# Nanobody mutants against toluene-4-monooxygenase system protein C

The target, toluene-4-monooxygenase system protein C from Alphaproteobacteria: MTVSAETWLPLGPLEDMEEGERREVTLPTGKIILLIRAEEKIHAVCADCPHQDTPLAEGSVEGTILTCPLHFWQWDIRTGEEVGLAELPLEIFELRHDNGEWFVRA

The starting nanobody, numbered sequentially along its chain: EVQLVESGGGVVQPGRSLRLSCAASGFSITDGYMHWVRQAPGKGLEWIGNINEGGTTKYNPSLKSLVTISRDDSTNTLYLQMNSLRAEDTAIYYCARTAEVESSTRYEYYWGKGTLVTVSS

Computed backbone of the complex, before any changes:
């Protein structure tokens, strides 16, 4: 399977995600993304902290701010922008929702 | 071990019908969503549709009149019926599984290796 930047991968319905819920998804490419429900929206980010590969599923989310549990690097998950101590942005991924079905471009 | 194996591909003439199969093992196809997706040469992936735990189907609106998704729970097999095939339906057809794992952040996401359908005269 060849995956390109224009490829939308189906995720199924995600409306059953509760606020603060996280789901780790291993894509066909081997890339791991983290789905997060925060402030009534679903976000997709890289599942590993860019500092030292700490799984961000183990971090905390307050509002839209994700905190890595190891060295407390933080990001706004809407944009991937650094907050506080973080020195590198967090990669985010585009989601699309059509008729109750969700897709990610990764 | 989770496995998805597509079959039923081959060369068919335009206007004909074809049914693809996806044999699943290592899980029950009734415990999550099963999807059909295709990739034409040089193109991105196109979602065809899915079937949920309860047997309800959803389809890509552009393909809805041409395809039917079904399953046989007793053989753990997913099907894609395709009618009135056209040259643009030439693609590798994949089945895929998505499912939430209870008590885990892990999300099950598995793909078959695909079966090639060539629509050619």
């Amino acid at each position: 399977m060849t995956v390109s930047a224009e490829t939308w991968l189906p995720l199924g319905p995600l409306e059953d995600m509760e606020e603060g819920e996280r789901r780790e998804v291993t894509l066909p490419t081997g890339k791991i993304i983290l789905l997060i429900r925060a402030e009534e929206k679903i976000h997709a980010v890289c599942a590993d902290c860019p500092h030292q590969d700490t799984p961000l599923a183990e971090g905390s989310v307050e509002g839209t701010i994700l905190t890595c549990p190891l060295h407390f690097w933080q990001w706004d998950i809407r944009t991937g922008e650094e907050v506080g101590l973080a020195e590198l942005p967090l990669e985010i991924f585009e989601l699309r929702h059509d008729n109750g079905e969700w897709f990610v471009r990764a | 071990e989770v496995q998805l194996v597509e079959s039923g591909g081959g060369v068919v003439q335009p206007g004909r019908s074809l049914r693809l199969s996806c044999a699943a093992s290592g899980f029950s196809i009734t415990d999550g969503y099963m999807h059909w997706v295709r990739q034409a040469p040089g193109k991105g992936l196109e979602w065809i549709g899915n079937i949920n735990e309860g047997g309800t189907t959803k389809y890509n609106p552009s393909l809805k009149s041409l395809v039917t998704i079904s399953r046989d729970d007793s053989t753990n097999t997913l099907y894609l019926q395709m009618n009135s095939l056209r040259a643009e339906d030439t693609a590798i057809y994949y089945c895929a599984r998505t499912a939430e794992v209870e008590s885990s952040t892990r999300y099950e996401y598995y793909w078959g290796k695909g079966t090639l359908v060539t629509v050619s005269s």

All structures and binding effects described here are predicted by computation, and none has been measured.

## CDR2 and CDR3

Problem: The starting nanobody is the first working design. What happens when it receives Asn50→Arg in CDR2 and Arg106→Tyr in CDR3?

Solution: Predicted binding is greatly reduced, and neither mutation is kept. Binder Asn50 hydrogen-bonds to target Glu101, while binder Arg106 only grazes target Glu24. An arginine near a glutamate might seem attractive, but the mutant cannot be placed reliably on the target, so there are no new contacts to explain the loss.

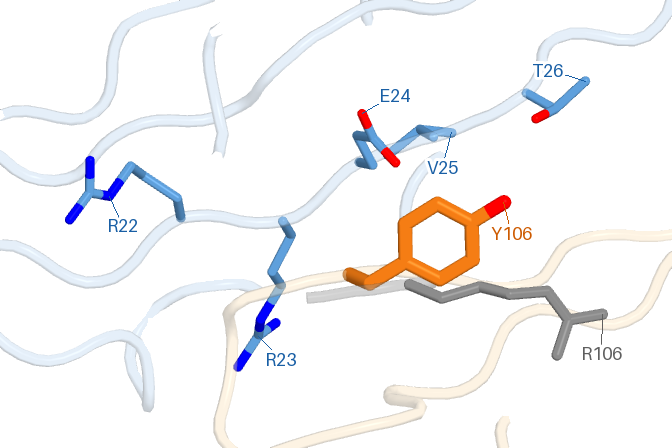
Arg106→Tyr is laid onto the earlier design's pose beside target residues Arg22 to Thr26, with the old side chain gray, the new one orange and the target's residues blue. Here and below, any dashes link polar atoms that lie close in one sampled model; some don't hold up in repeat predictions, and the text doesn't count them.

Problem: How does the binder respond to Asn50→His combined with Thr98→Ser in CDR3?

Solution: This mutant scores far below the working design, which stays as it is. Histidine puts a ring in place of the small amide that bonds to target Glu101, and serine lacks a methyl group that may help threonine rest against target Leu11. Either change could matter, but no dependable model of the complex emerges.

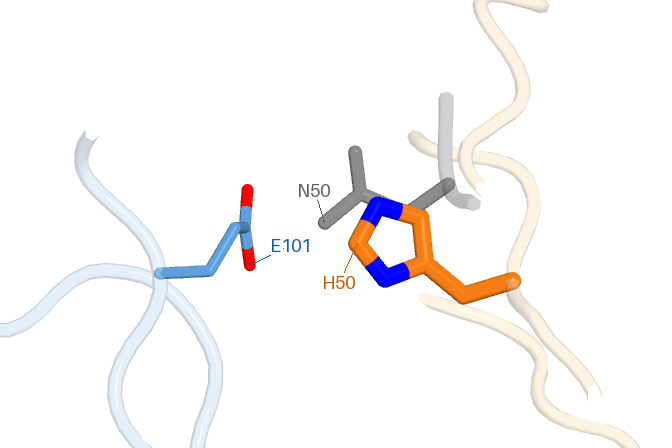
Asn50→His is shown with target Glu101.

Problem: What is the effect of Glu100→Leu alone, in the binder's CDR3?

Solution: Predicted affinity increases, and Leu100 enters the working design. The glutamate forms a salt bridge with target Arg23, but also sits near the target's negatively charged Asp16 and Glu21. Leucine gives up the salt bridge and still lies against Arg23, whose side chain has a nonpolar stem. Relief from repulsion probably outweighs the lost attraction. Elsewhere, the framework gains contacts with target Met1 and Thr2, while binder His35, Val37 and Tyr109 stop packing against target Pro10.

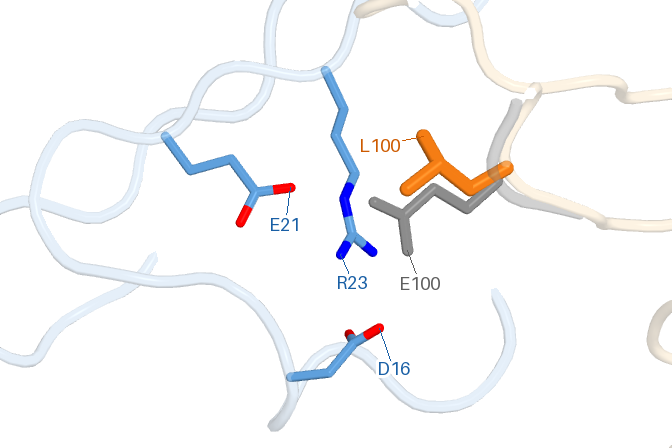
Glu100→Leu is shown among target Asp16, Glu21 and Arg23.

Problem: Two CDR3 tyrosines change together, Tyr107→Leu and Tyr109→Met. How does the mutant compare?

Solution: It scores above the working design, and both mutations are carried forward. The tyrosines at 107 and 109 hydrogen-bond to the backbone of target Leu11 and Pro10, respectively, and both bonds disappear. Leu107 keeps the main-chain hydrogen bond to target Glu24 and the contact with Val25, and leans on Leu11 instead of Arg23. Met109 touches only target Pro28, where tyrosine also reaches Val25 and Leu27. This largely nonpolar patch may suit slimmer side chains, though the share of each mutation is unknown.

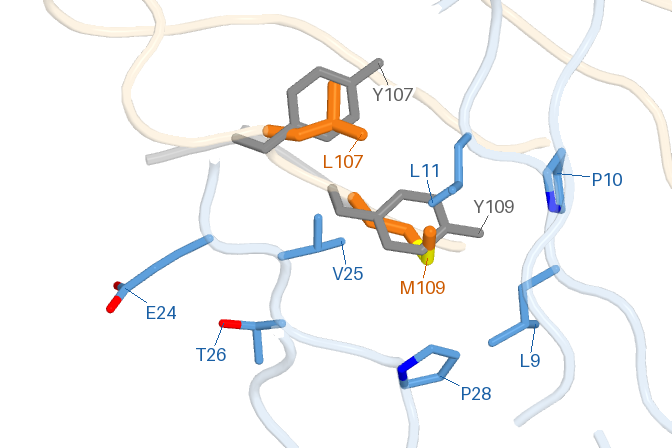
Tyr107→Leu and Tyr109→Met appear with target residues including Pro10, Leu11, Glu24, Val25 and Pro28.

Problem: What follows from making two polar binder positions hydrophobic, with Asn50→Leu and Thr98→Ile?

Solution: The result is a large predicted loss, and the pair is dropped. Leucine cannot reproduce the hydrogen bond from Asn50 to target Glu101, and isoleucine needs more room than threonine beside target Leu11. These are only possible causes, since the mutant's position on the target is uncertain.

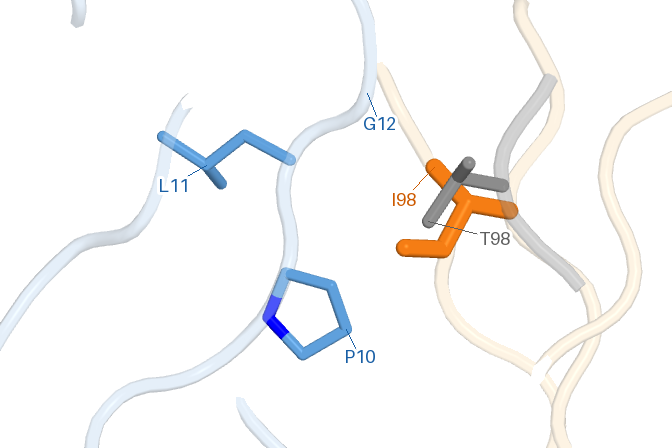
Thr98→Ile is shown beside target Pro10, Leu11 and Gly12.

Problem: How do Leu100→Tyr and Leu107→Tyr fare together in CDR3?

Solution: They are predicted to be very harmful, so both leucines stay. In the working design, Leu100 rests on target Arg23 and Leu107 on target Leu11 and Val25; the mutant yields no trustworthy arrangement. Earlier designs accommodate Tyr107, which suggests that the trouble lies in the ring at 100 or in the combination.

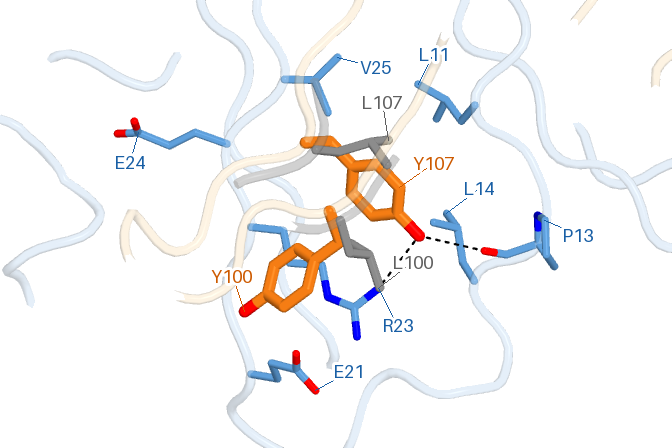
Leu100→Tyr and Leu107→Tyr are drawn with target residues including Leu11, Pro13, Arg23 and Val25.

## CDR3 along the target's Asp16 to Thr26

Problem: What does Ser104→Arg do in the middle of the binder's CDR3?

Solution: Predicted binding is improved, and Arg104 joins the working design. Serine only brushes target Glu21, Arg22 and Arg23. The longer arginine forms salt bridges with target Asp16 and Glu21 and hydrogen-bonds to the Asp16 backbone. These interactions apparently more than pay for bringing a positive charge near target Arg23. The acidic pair that seems to repel binder Glu100 now has a partner of opposite charge.

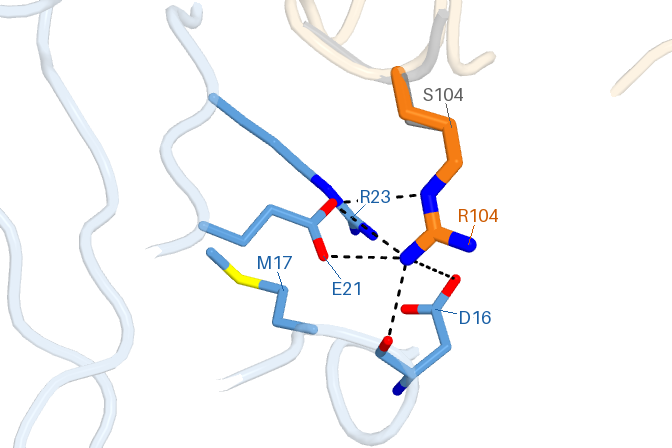
Ser104→Arg is shown with target Asp16, Met17, Glu21 and Arg23.

Problem: Where does a mutant carrying Arg104→His and Arg106→Tyr rank?

Solution: It scores far below the working design and is set aside. Histidine, shorter and mostly uncharged, loses the salt bridges to target Asp16 and Glu21 along with the backbone hydrogen bond. Tyr106 remains against target Glu24 and adds a hydrogen bond to Thr26. The contacts point toward position 104 as the cause, although the paired mutations cannot establish this.

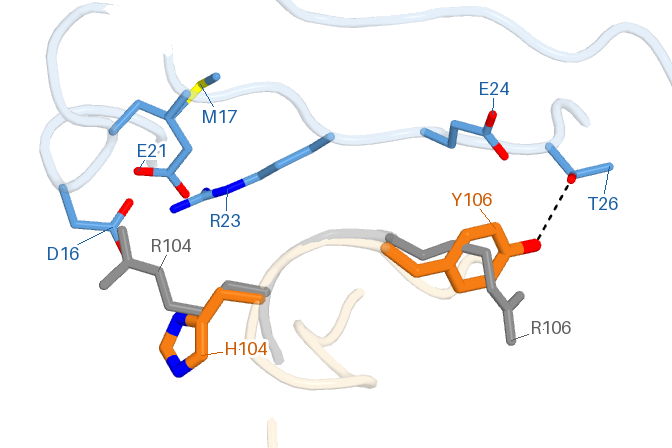
Arg104→His and Arg106→Tyr appear with target residues including Asp16, Glu21, Glu24 and Thr26.

Problem: What comes of pairing Val101→Ser with Leu107→Ile in the binder's CDR3?

Solution: The pair brings a predicted gain and is carried forward. Binder position 101 has no lasting contact with the target before or after. Ile107 preserves the main-chain bond to target Glu24 and the packing against Val25, while trading Leu11 for Arg23. A β-branched residue may favor this strand-like pairing, and serine may suit a position away from the target, but the contacts do not settle which matters.

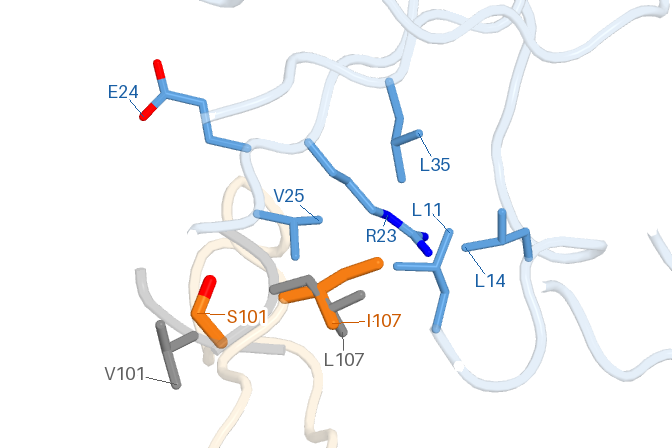
Leu107→Ile and Val101→Ser are shown with target Leu11, Leu14, Arg23, Glu24, Val25 and Leu35.

## Around the target's Glu101 and Pro10

Problem: How does the single CDR2 mutation Asn50→Asp affect the binder?

Solution: Predicted binding is essentially unchanged, and the working design retains Asn50. Aspartate loses the hydrogen bond to target Glu101 and places a like charge near it, so that bond appears dispensable. Aspartate is nearly the same size as asparagine, whereas arginine, histidine and leucine are bulkier. Size may therefore matter here, though each larger residue comes with a second mutation.

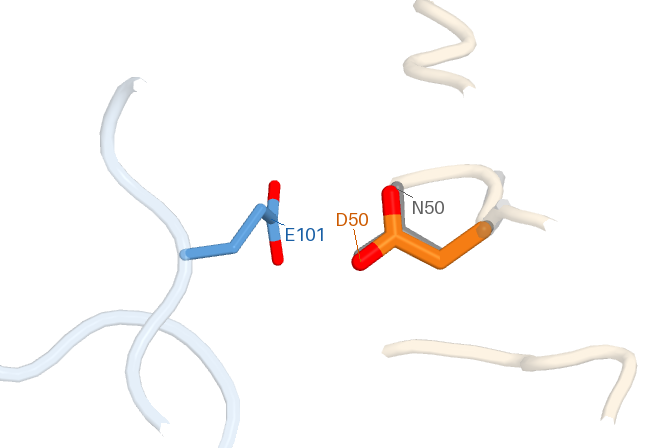
Asn50→Asp is drawn next to target Glu101.

Problem: What happens with Tyr33→Lys in CDR1 plus Thr98→Asn in CDR3?

Solution: Predicted affinity decreases sharply, and neither is kept. Binder Tyr33 lies against target Pro13, whereas lysine forms a salt bridge with target Glu101 instead. Asn98 still touches target Leu11 and adds hydrogen bonds to the backbone of Pro10 and Gly12. The new polar bonds, which require shedding water, may not compensate for losing the ring against proline and some framework contacts with target Met1 and Thr2.

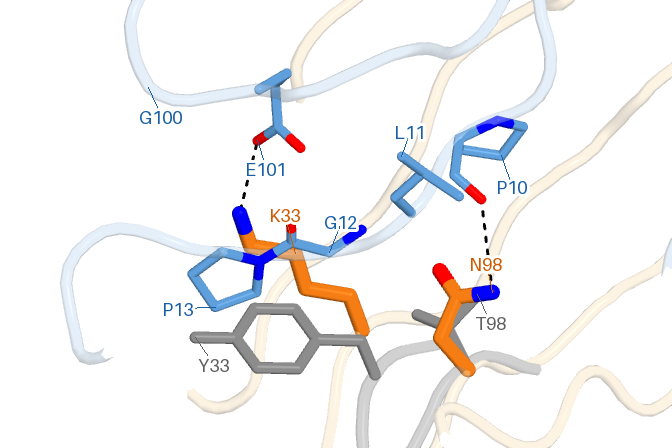
Tyr33→Lys and Thr98→Asn appear with target Pro10 to Pro13, Gly100 and Glu101.

Problem: One CDR1 ring replaces another in His35→Phe. What is the outcome?

Solution: This mutation alone causes a large predicted loss, so His35 stays. Both rings contact target Pro10, but other contacts vanish: binder Trp47 leaves target Glu101, binder Met109 leaves target Pro28, and binder Tyr94 loses its hydrogen bond to the backbone of target Met1. The larger, nonpolar ring plausibly alters how the two proteins sit together.

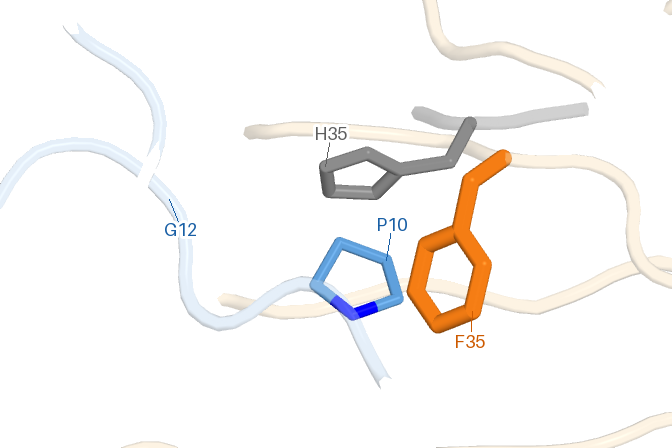
His35→Phe is shown beside target Pro10 and Gly12.

## The target's acidic side chains

Problem: How does CDR3 respond to Arg104→Lys together with Arg106→Gly?

Solution: Predicted binding is greatly reduced, and both arginines remain. Lysine keeps the positive charge but makes neither salt bridge to target Asp16 and Glu21, perhaps because spanning them takes arginine's broad guanidinium group. In the current working design, Arg106 has a salt bridge to target Glu24 and a hydrogen bond to Thr26. Glycine loses both and may loosen the loop, so either mutation could be costly.

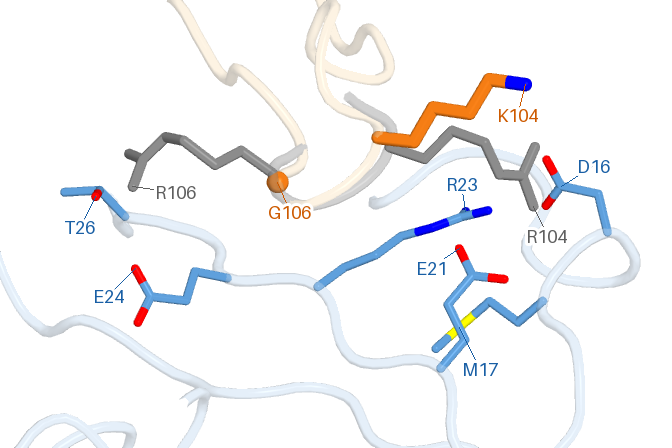
Arg104→Lys and Arg106→Gly are drawn with target residues including Asp16, Glu21, Glu24 and Thr26.

Problem: What is the effect of Lys58→Leu in the binder's CDR2?

Solution: It is predicted to be harmless but offers no clear gain, so Lys58 stays. Lysine forms a salt bridge with target Glu101 and hydrogen-bonds to the backbone of Asn99. Leucine instead nestles against target Asn99 and Gly100, and binder Pro61 also meets Asn99. The new packing seems roughly to balance the lost polar interactions.

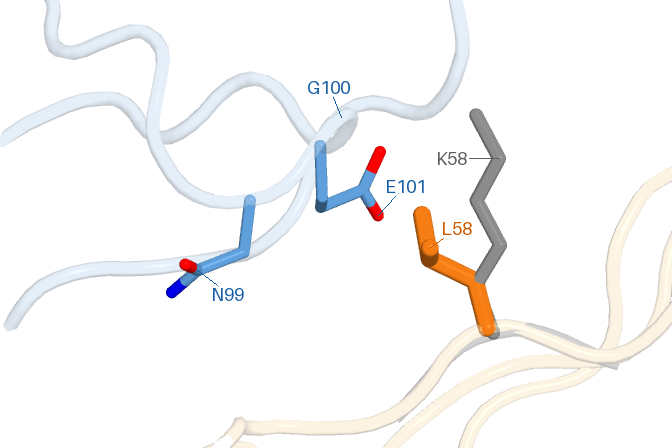
Lys58→Leu is shown with target Asn99, Gly100 and Glu101.

## CDR3 against the target's Arg23 to Pro28

Problem: How do Leu100→Pro and Thr105→Ser compare with the working design?

Solution: The mutant scores below it and is not adopted. Proline loses leucine's contact with target Arg23 and also restricts the loop's backbone. Ser105 keeps the main-chain hydrogen bond to target Glu24, and binder Arg104 gains a backbone hydrogen bond with Arg23. Proline is the likelier source of the loss, although it is not tested alone.

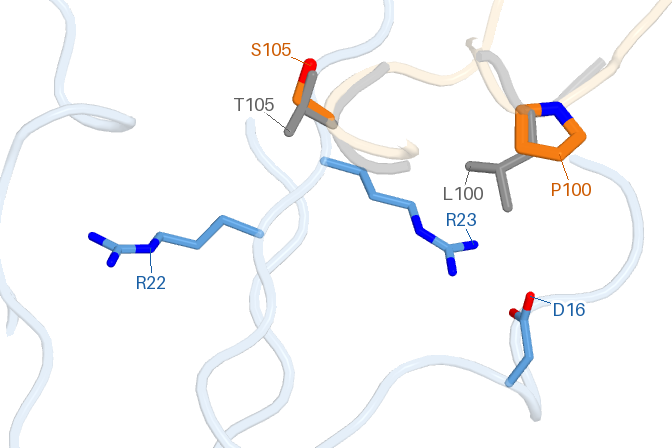
Leu100→Pro and Thr105→Ser appear with target Asp16, Arg22 and Arg23.

Problem: What results from the binder mutations Ser101→Asp and Met109→Phe?

Solution: Predicted affinity decreases greatly, and the working design stands. Met109 at this stage touches target Val25 and Pro28, and phenylalanine adds Leu9 and Leu27. However, binder Trp111 loses contact with target Pro10, and binder Tyr94 loses its hydrogen bond to target Met1. The rigid ring may displace its neighbors. Asp101, like serine, makes no persistent contact, but its charge could be unfavorable near an acidic target.

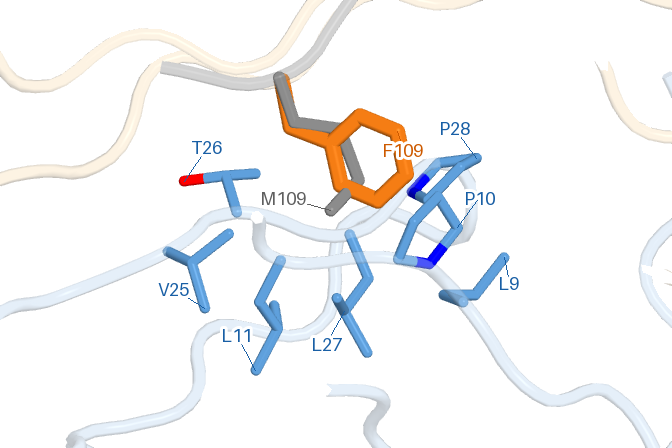
Met109→Phe is shown among target Leu9 to Leu11 and Val25 to Pro28.

Problem: How does the binder fare with Leu100→Asp and Ile107→Tyr?

Solution: The pair is predicted to be very harmful and is discarded. Leu100 and Ile107 both rest on target Arg23, and Ile107 also meets Val25 and the Glu24 backbone. Aspartate may restore the repulsion from target Asp16 and Glu21 suspected for glutamate, while tyrosine adds bulk. The mutant's complex is too uncertain to confirm either idea.

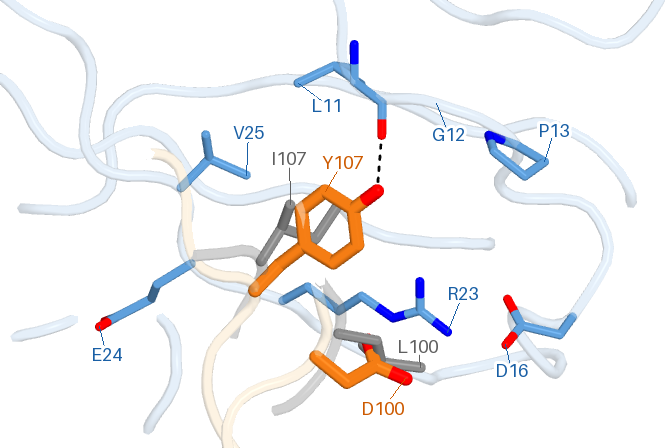
Leu100→Asp and Ile107→Tyr are drawn with target residues including Leu11, Asp16, Arg23 and Val25.

## The whole interface

The best design overall carries Glu100→Leu, Val101→Ser, Ser104→Arg, Tyr107→Ile and Tyr109→Met. It scores far above the starting nanobody, and its interface is modelled with confidence.

Its sequence: EVQLVESGGGVVQPGRSLRLSCAASGFSITDGYMHWVRQAPGKGLEWIGNINEGGTTKYNPSLKSLVTISRDDSTNTLYLQMNSLRAEDTAIYYCARTALSESRTRIEMYWGKGTLVTVSS

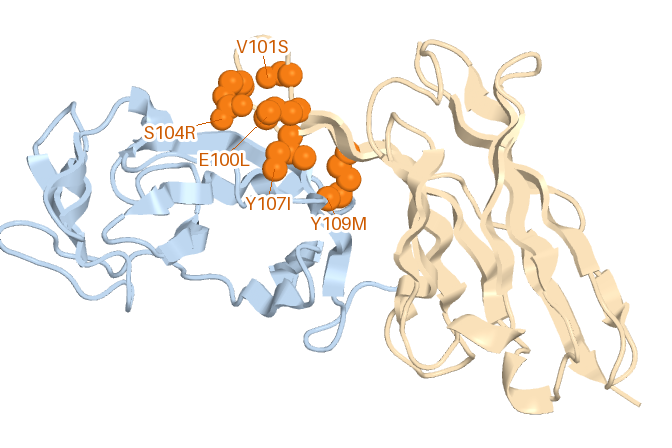
The final complex is shown with the target pale blue, the binder pale orange and the side chains that differ from the start as orange spheres.

The predictions favor a CDR3 that pairs its backbone with target Glu24 through positions 105 and 107. Around that pairing, they favor leucine at 100 against target Arg23, arginine at 104 reaching target Asp16 and Glu21, and nonaromatic hydrophobic side chains at 107 and 109 over target Val25 and Pro28. Binder Arg106 adds polar contacts, though its separate value is untested.

Elsewhere, the favored design keeps Tyr33 and His35 against target Pro13 and Pro10, and Thr98 against target Leu11. Framework residues Gln39, Leu45, Trp47, Tyr94 and Trp111, which are never varied, mainly hold the target's N-terminal stretch. Binder position 50 accepts asparagine or aspartate, and 58 accepts lysine or leucine.

The predictions argue most directly against phenylalanine at binder position 35 and a negative charge at 100. On the weaker evidence of paired mutations, they also discourage larger residues at 50, proline or tyrosine at 100, aromatic rings at 107 and 109, and replacing Tyr33, Thr98 or Arg104.